# A helical minibinder against YPO3170

The starting design was a 79-residue minibinder that laid two helices against the nucleotide-binding protein YPO3170.

Target sequence: MPSFDIVSEIDMQEVRNAVENATRDLANRWDFRNVPASFELNEKNESIKVVSESDFQVEQLLDILRAQLSKRGIEGAALEIPEEMARSGKTYSVDAKLKQGIESVQAKKLVKLIKDSKLKVQAQIQGEQVRVTGKARDDLQAVMALVRAADLGQPFQFNNFRD

Starting design: EELENLSLEELEARYRFFRRIYRILFERYEQSFRRDERDNRRNRADRRRDRRYRRMLRRYLKAVQRLMRIIEALIEARQ

Structure prediction before any mutation:
């Protein structure tokens, strides 16, 4: 029976490369001359810590980071930015988490979206992904179009196509 | 306004002018936080006014940055 998987995968090597480029761009910024500022990738936690000395400067660092991620095909939606910045002494920071995989809340939203579409398919949560099965290839392509249009706050990819 | 018609020298002068404006605005932005550090429970209305002032400064900082990025692109295109 035809099927495919909905995934949300992030290439951590490309993330590392983006962080290195963002650090180099930061070093060339005239407005950060003599300003403590940094990006720190934590590969274990799949997060990027962004630190500077004002909330405005942290926002500037996030803009640099998102631009470098975008150049490597990693959408800004793949970052979860906390609502509030952490403050410790004179520093402001955020810990931007990478949305690796589809967590259960998102997976349930996808399943509901697909069920509400009335397309002749089944959607099943499998770990950090959602499998879509159906008899008609046109229905499977309609699901992909639906998911691409849905704007659920994280990027999705489709793979593992089976007949 | 008519940035595309300016010479390279004029563009560089405009860039330096906006860089100075940016630094003045950012200094005022940071100074607004120094008042908060000294003000232990003085007045909620004062704190709300300061937040509005900081929000206004942030808008101006972003607007100046956009202009400087446009000028940078124009300078680069002429080289």
């Amino acid at each position: 029976m035809p099927s495919f998987d909905i995934v949300s995968e992030i290439d951590m090597q490309e993330v590392r490369n983006a962080v290195e480029n963002a650090t180099r761009d930061l070093a060339n910024r005239w407005d950060f001359r003599n300003v403590p500022a940094s990006f720190e990738l934590n590969e274990k936690n799949e997060s990027i810590k962004v630190v500077s000395e004002s909330d405005f400067q942290v926002e500037q660092l996030l803009d640099i980071l998102r631009a470098q991620l975008s150049k490597r095909g990693i959408e800004g939606a793949a970052l979860e930015i906390p609502e509030e910045m952490a403050r410790s002494g004179k520093t402001y920071s955020v810990d931007a988490k990478l949305k690796q995989g589809i967590e259960s809340v998102q997976a349930k939203k996808l399943v509901k979206l697909i069920k509400d579409s009335k397309l002749k398919v089944q959607a099943q949560i499998q770990g950090e992904q959602v499998r879509v099965t159906g008899k008609a290839r046109d229905d499977l392509q309609a699901v992909m179009a639906l998911v691409r249009a849905a704007d659920l706050g994280q990027p999705f990819q489709f793979n593992n196509f089976r007949d | 306004e008519e940035l595309e018609n300016l010479s390279l020298e004029e563009l560089e002068a405009r860039y330096r002018f906006f860089r100075r404006i940016y630094r003045i605005l950012f200094e005022r932005y940071e100074q607004s936080f120094r008042r908060d550090e000294r003000d232990n429970r003085r007045n909620r209305a004062d704190r709300r006014r300061d937040r509005r002032y900081r929000r206004m400064l942030r808008r101006y900082l972003k607007a100046v940055q956009r202009l400087m990025r446009i000028i940078e692109a124009l300078i680069e295109a002429r080289q």

The binder's Tyr15, Arg19, Tyr22, Arg23 and Met68 gathered around Trp30 in a target loop. Its Phe26, Tyr29, Arg58, Leu61 and Lys62 surrounded Phe56 on a target helix, with Tyr29 and Arg58 also engaging the neighbouring Asp55. All structures and binding effects here were predicted by computation, and none was measured. Each design added swaps to the template, meaning the best design so far.

## The Trp30 loop and the Asp55–Phe56 patch

Y22M+R23K+E30F+R58Q altered both regions. Binder Tyr22 and Arg23 had rested on target Trp30, Glu30 had grazed target Glu53 and Ser54, and Arg58 had formed a salt bridge with target Asp55. The predicted effect was strongly negative, and no reliable pose emerged. Losing the tyrosine ring or the salt bridge may have been responsible.

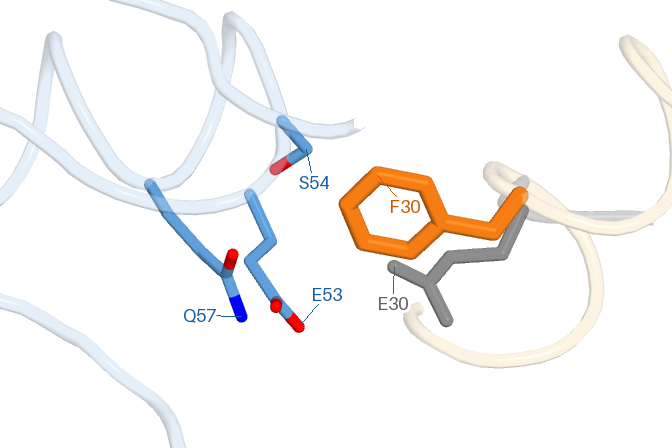
E30F overlaid on the earlier pose near target Glu53, Ser54 and Gln57, with the old side chain gray, the new one orange and target residues blue. These views use one predicted model apiece and draw its polar contacts as dashes; a bond that most other predictions lack is treated as absent in the text.

In R23S+F33L+R58E+K62T, the binder's Arg23 had touched target Trp30, Phe33 had brushed target Asp55 and Tyr92, and Arg58 and Lys62 had flanked target Phe56. This design underperformed badly in silico. It could not be placed with confidence, but glutamate at binder position 58 would plausibly repel Asp55, the arginine's former partner.

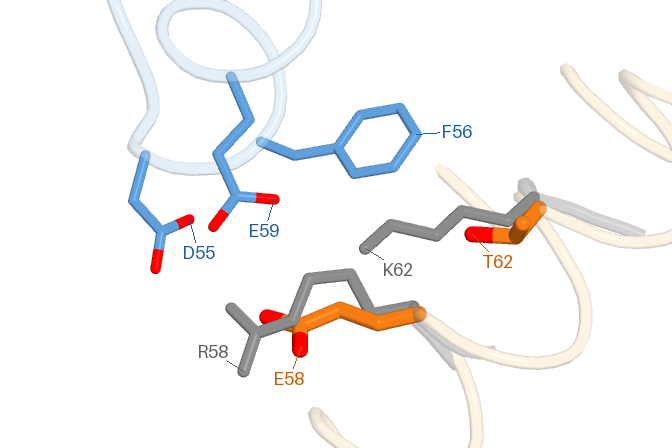
R58E+K62T overlaid on the earlier pose, with target Asp55, Phe56 and Glu59.

F33D+M68V replaced the binder's lightly engaged Phe33 and its Met68, which had leaned on target Trp30. The predicted effect was positive, and this became the template. Asp33 hydrogen-bonded to target Tyr92, while Val68 kept the Trp30 contact. A polar group probably suited that edge better than a loosely held ring, although neither swap was tested alone.

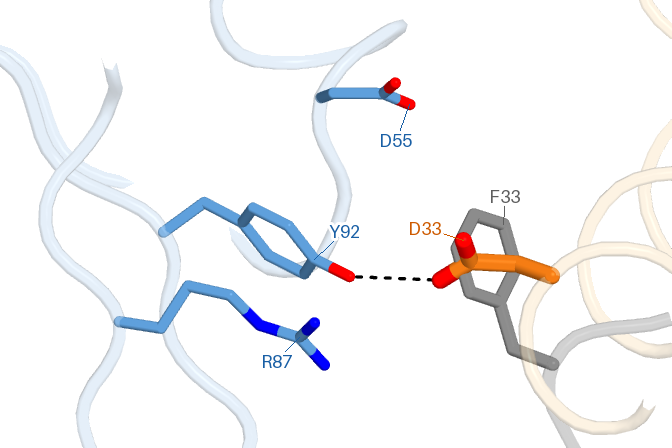
F33D with target Asp55, Arg87 and Tyr92.

Next came R19V+R20A+N40P+Q65F. Binder Arg19 had lain against target Trp30, near the like-charged target Arg33, and Gln65 had hydrogen-bonded to target Asp31 and Gln60. Binder Arg20 and Asn40 had no lasting contacts. The swaps were predicted to be tolerated, but were not kept. Val19 still met Trp30, and Phe65 lay along target Arg29, Trp30 and Asp31, perhaps making up in packing for the lost hydrogen bonds.

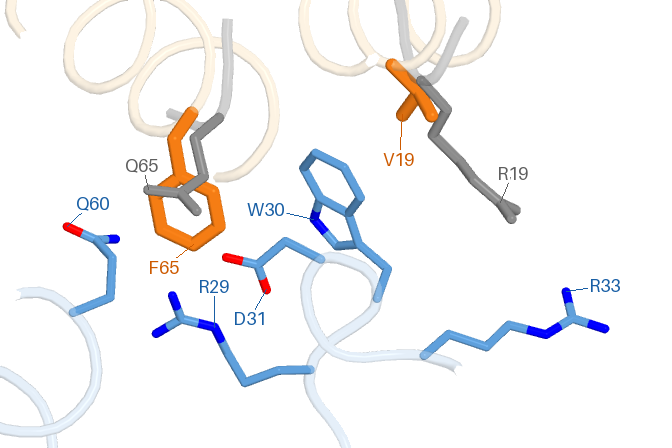
Q65F+R19V with target Arg29, Trp30, Asp31, Arg33 and Gln60.

R19M+Y22V changed two binder neighbours of target Trp30, of which Tyr22 had also reached target Asp31 and Phe56. The pair was predicted to be severely damaging, leaving no dependable pose. Since position 19 accepted other aliphatic residues, the likelier cause was valine's inability to span the surface that tyrosine had covered.

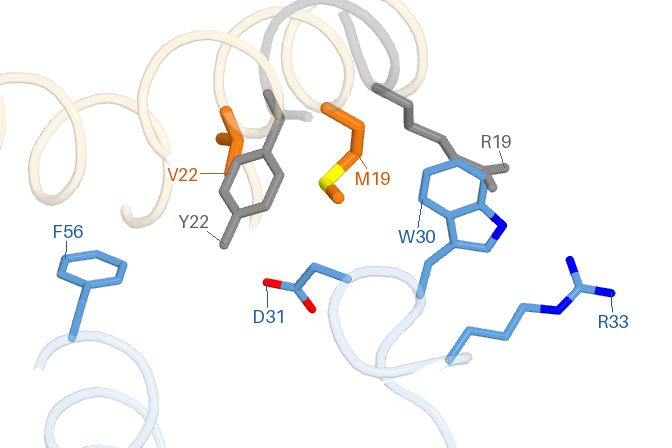
R19M+Y22V with target Trp30, Asp31, Arg33 and Phe56.

R23I+R54H+R58W+R69H exchanged four binder arginines. Arg54 and Arg58 had paired with target Asp55, Arg23 had skimmed target Trp30, and Arg69 had sat near target Arg29. The predicted effect was neutral, and the template stood. Trp58 covered target Asp55, Phe56 and Glu59, binder Lys62 gained a salt bridge to target Asp63, and the other new residues touched little or nothing. These gains, with less repulsion near Arg29, may have offset the lost ion pairs.

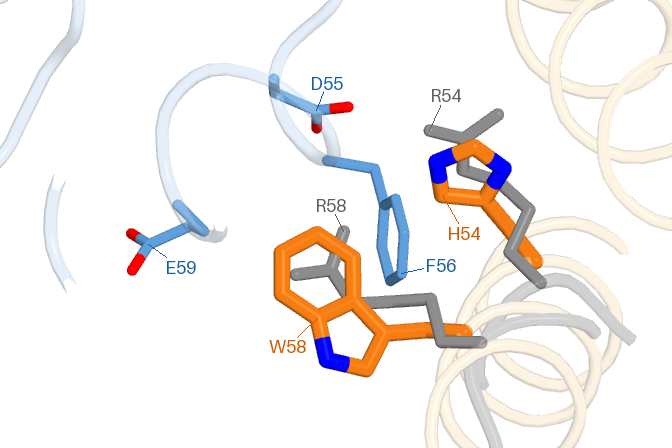
R58W+R54H with target Asp55, Phe56 and Glu59.

## The Glu53 and Arg87 edge, and the Trp30 loop

Before R23H+E30I, binder Arg23 had made only glancing contact with target Trp30, as had binder Glu30 with target Glu53 and Ser54. The design outperformed the template in silico and replaced it. His23 settled against Trp30, while Ile30 remained peripheral. Closer packing on the tryptophan could have helped, as could removing a negative charge near Glu53.

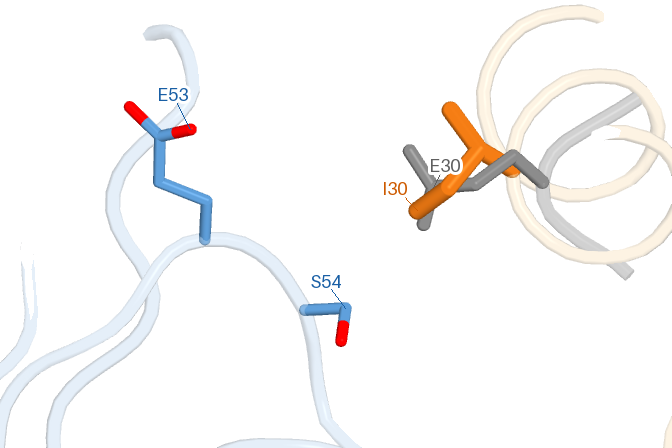
E30I with target Glu53 and Ser54.

R34I+Q65F replaced binder Arg34, which had rested against target Lys90, and Gln65, the hydrogen-bond partner of target Asp31 and Gln60. A large negative effect was predicted, with no trustworthy pose. Q65F had been tolerated earlier, so suspicion fell on placing isoleucine at a charged edge. However, the template and accompanying swaps also differed.

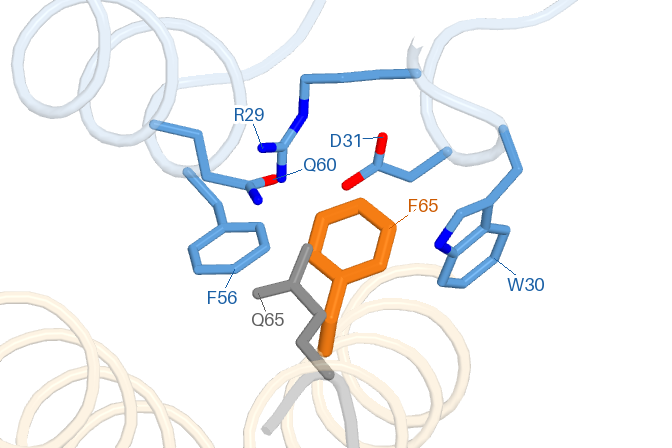
Q65F with target Arg29, Trp30, Asp31, Phe56 and Gln60.

R19L+E37Y involved binder Arg19, on target Trp30, and Glu37, salt-bridged to target Arg87. The design performed on a par with the template in silico and was set aside. Leu19 maintained the tryptophan contact and Tyr37 lay against Arg87, suggesting that an aromatic face could stand in for that ion pair.

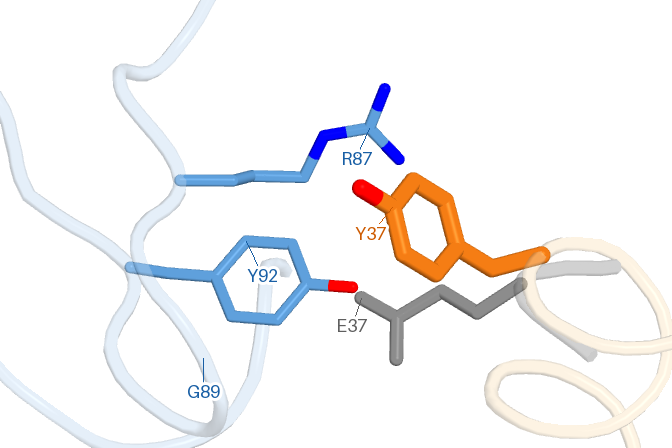
E37Y with target Arg87, Gly89 and Tyr92.

## Side chains around Asp55, Phe56 and Trp30

Y29R+R58K changed two binder residues that had touched target Phe56 while holding target Asp55, Tyr29 by a hydrogen bond and Arg58 by a salt bridge. It underperformed by a wide margin in silico. The binder adopted a different pose, in which Arg29 paired with Asp55 and Lys58 had no persistent partner. Charge pairing alone apparently could not replace side chains that also packed against Phe56.

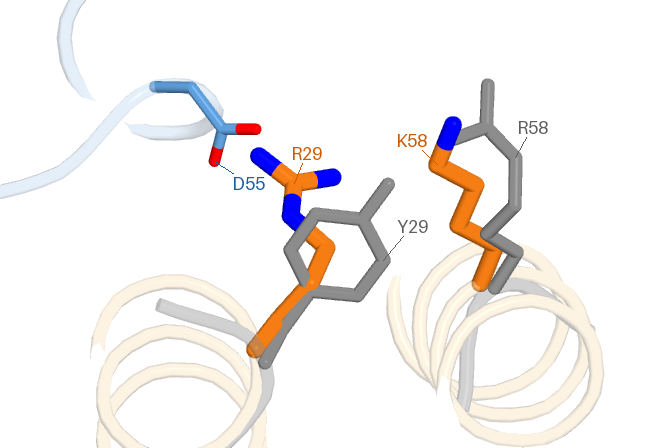
Y29R+R58K with target Asp55, the old binder overlaid on the new pose.

In Y15L+H23N+I30L+V68I, binder His23 and Val68 had sat against target Trp30, Tyr15 had only brushed it, and Ile30 had skirted target Glu53 and Ser54. Essentially no change was predicted, so the template was retained. Asn23 and Ile68 preserved the Trp30 contacts, Leu15 lost touch, and Leu30 grazed Ser54. These positions seemed to allow modest changes of shape.

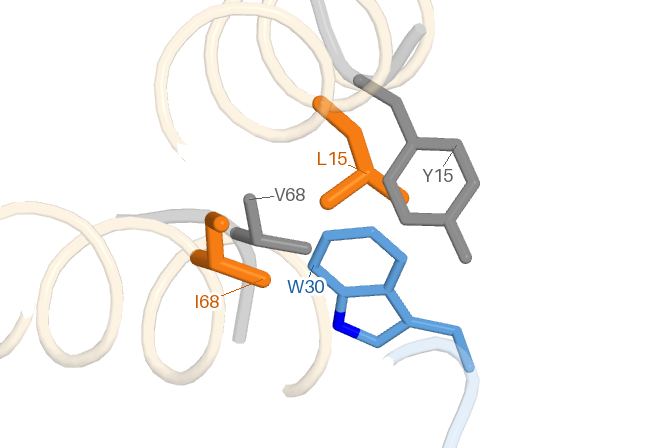
V68I+Y15L with target Trp30.

R58K+L61I swapped two binder residues lining target Phe56, with Arg58 also bridging to target Asp55. The predicted effect was negative. Both new residues still met Phe56, but Lys58 paired with target Glu59 instead, and binder Glu37 stopped packing against target Arg87. Lysine missed Asp55 in both designs containing it, which suggested that arginine's broad guanidinium group fitted better, though the branching of Ile61 may also have mattered.

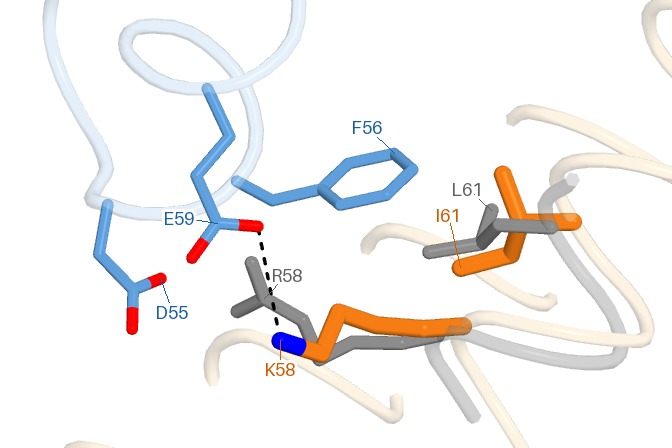
R58K+L61I with target Asp55, Phe56 and Glu59.

## Asp31, Gln60 and the flanking aromatic rings

R19V+F26A+Q65H+I70R spanned both binder helices. Arg19 had contacted target Trp30, Phe26 had covered target Phe56 and Gln57, Gln65 had bonded to target Asp31 and Gln60, and Ile70 had no regular partner. The combination was predicted to be advantageous and became the template.

Val19 stayed on Trp30, while His65 packed against Trp30 and Asp31 and hydrogen-bonded to the latter. Binder Tyr22 gained a hydrogen bond to Gln60, and binder His23 gained one to the Trp30 backbone along with contact to Asp31. Ala26 scarcely reached Phe56, binder Lys62 left it, and Arg70 remained unengaged. The smaller residue at 26 may have let the helices settle closer to the loop, but no swap could be credited individually.

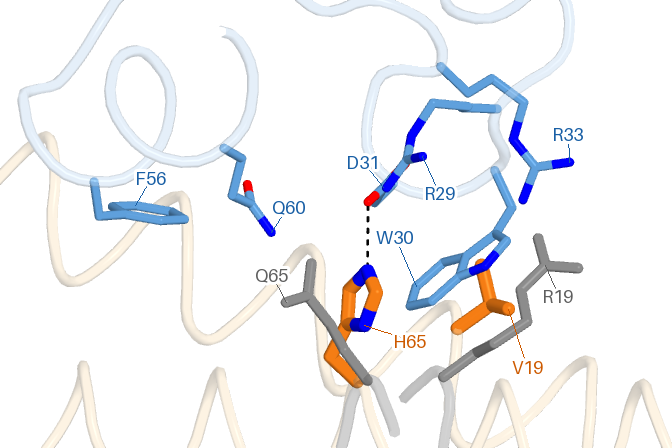
Q65H+R19V with target Arg29, Trp30, Asp31, Arg33, Phe56 and Gln60.

R58A+V68F replaced binder Arg58, by then paired with target Asp55 and Glu59 while lying on Phe56, and binder Val68, beside target Trp30. The swaps were predicted to be highly damaging. Ala58 made no stable contact, Phe68 lay on target Asp31 instead, and binder Tyr22 and His65 both came off Trp30. Binder Tyr15 and Ile30 picked up packing on target Trp30 and Ser54, respectively. Probably one swap removed an anchor while the other crowded the tryptophan site.

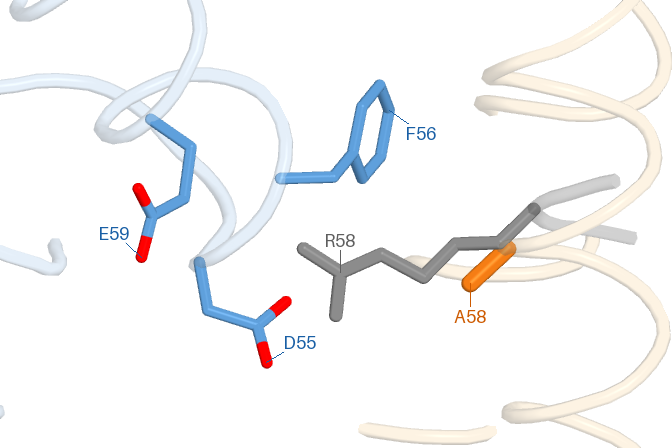
R58A with target Asp55, Phe56 and Glu59.

Y22L+H23Y changed adjacent binder residues. Tyr22 had covered target Trp30 and Asp31 and bonded to target Gln60, while His23 had bonded to the Trp30 backbone. In silico the design underperformed heavily, and its pose was uncertain. Leucine lacked the ring and hydroxyl behind Tyr22's contacts, a likely cause, although Tyr23 might also have been too bulky.

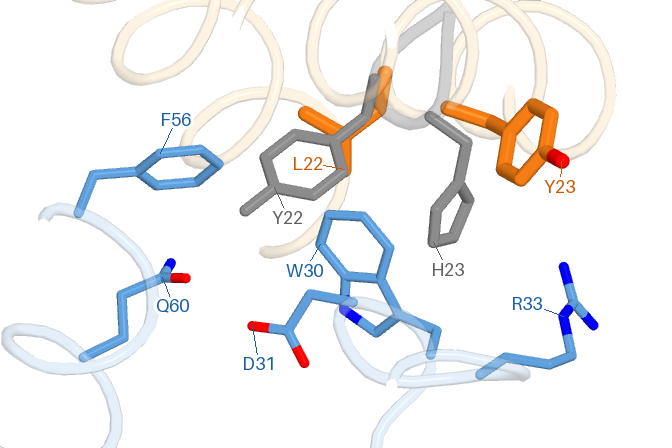
Y22L+H23Y overlaid on the earlier pose, with target Trp30, Asp31, Arg33, Phe56 and Gln60.

## The interface as a whole

The best design carried R19V+R23H+F26A+E30I+F33D+Q65H+M68V+I70R. It far outperformed the start in silico, and its interface was modelled with confidence.

Final design: EELENLSLEELEARYRFFVRIYHILAERYIQSDRRDERDNRRNRADRRRDRRYRRMLRRYLKAVHRLVRRIEALIEARQ

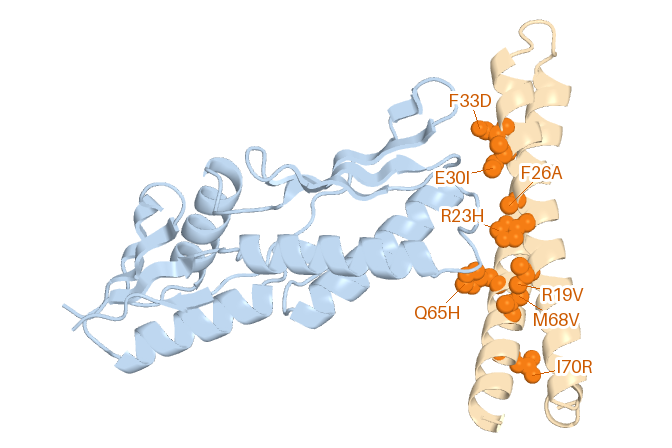
The final complex, with the target pale blue, the binder pale orange and side chains that differ from the start as orange spheres.

At the target's Trp30 and Asp31, the predictions favored a binder combining packing with hydrogen bonds: tyrosine at 22, histidines at 23 and 65, and aliphatic side chains such as valine at 19 and 68. At the target's Asp55 and Phe56, they favored binder Tyr29 and Arg58, each supplying both a polar bond and packing, supported by Leu61. Along the edge, the preferred binder set Asp33 against target Arg87 and Tyr92, Arg34 against target Glu53, and Glu37 against Arg87, though tyrosine was tolerated at 37.

The predictions argued against replacing binder Tyr22 with an aliphatic residue, or Arg58 with glutamine, glutamate, lysine or alanine. Of the replacements tried at 58, only the broad tryptophan appeared in a tolerated design. Arginine at binder position 29, isoleucine at 34 and phenylalanine at 68 also looked unfavorable, though every swap was judged in combination with others.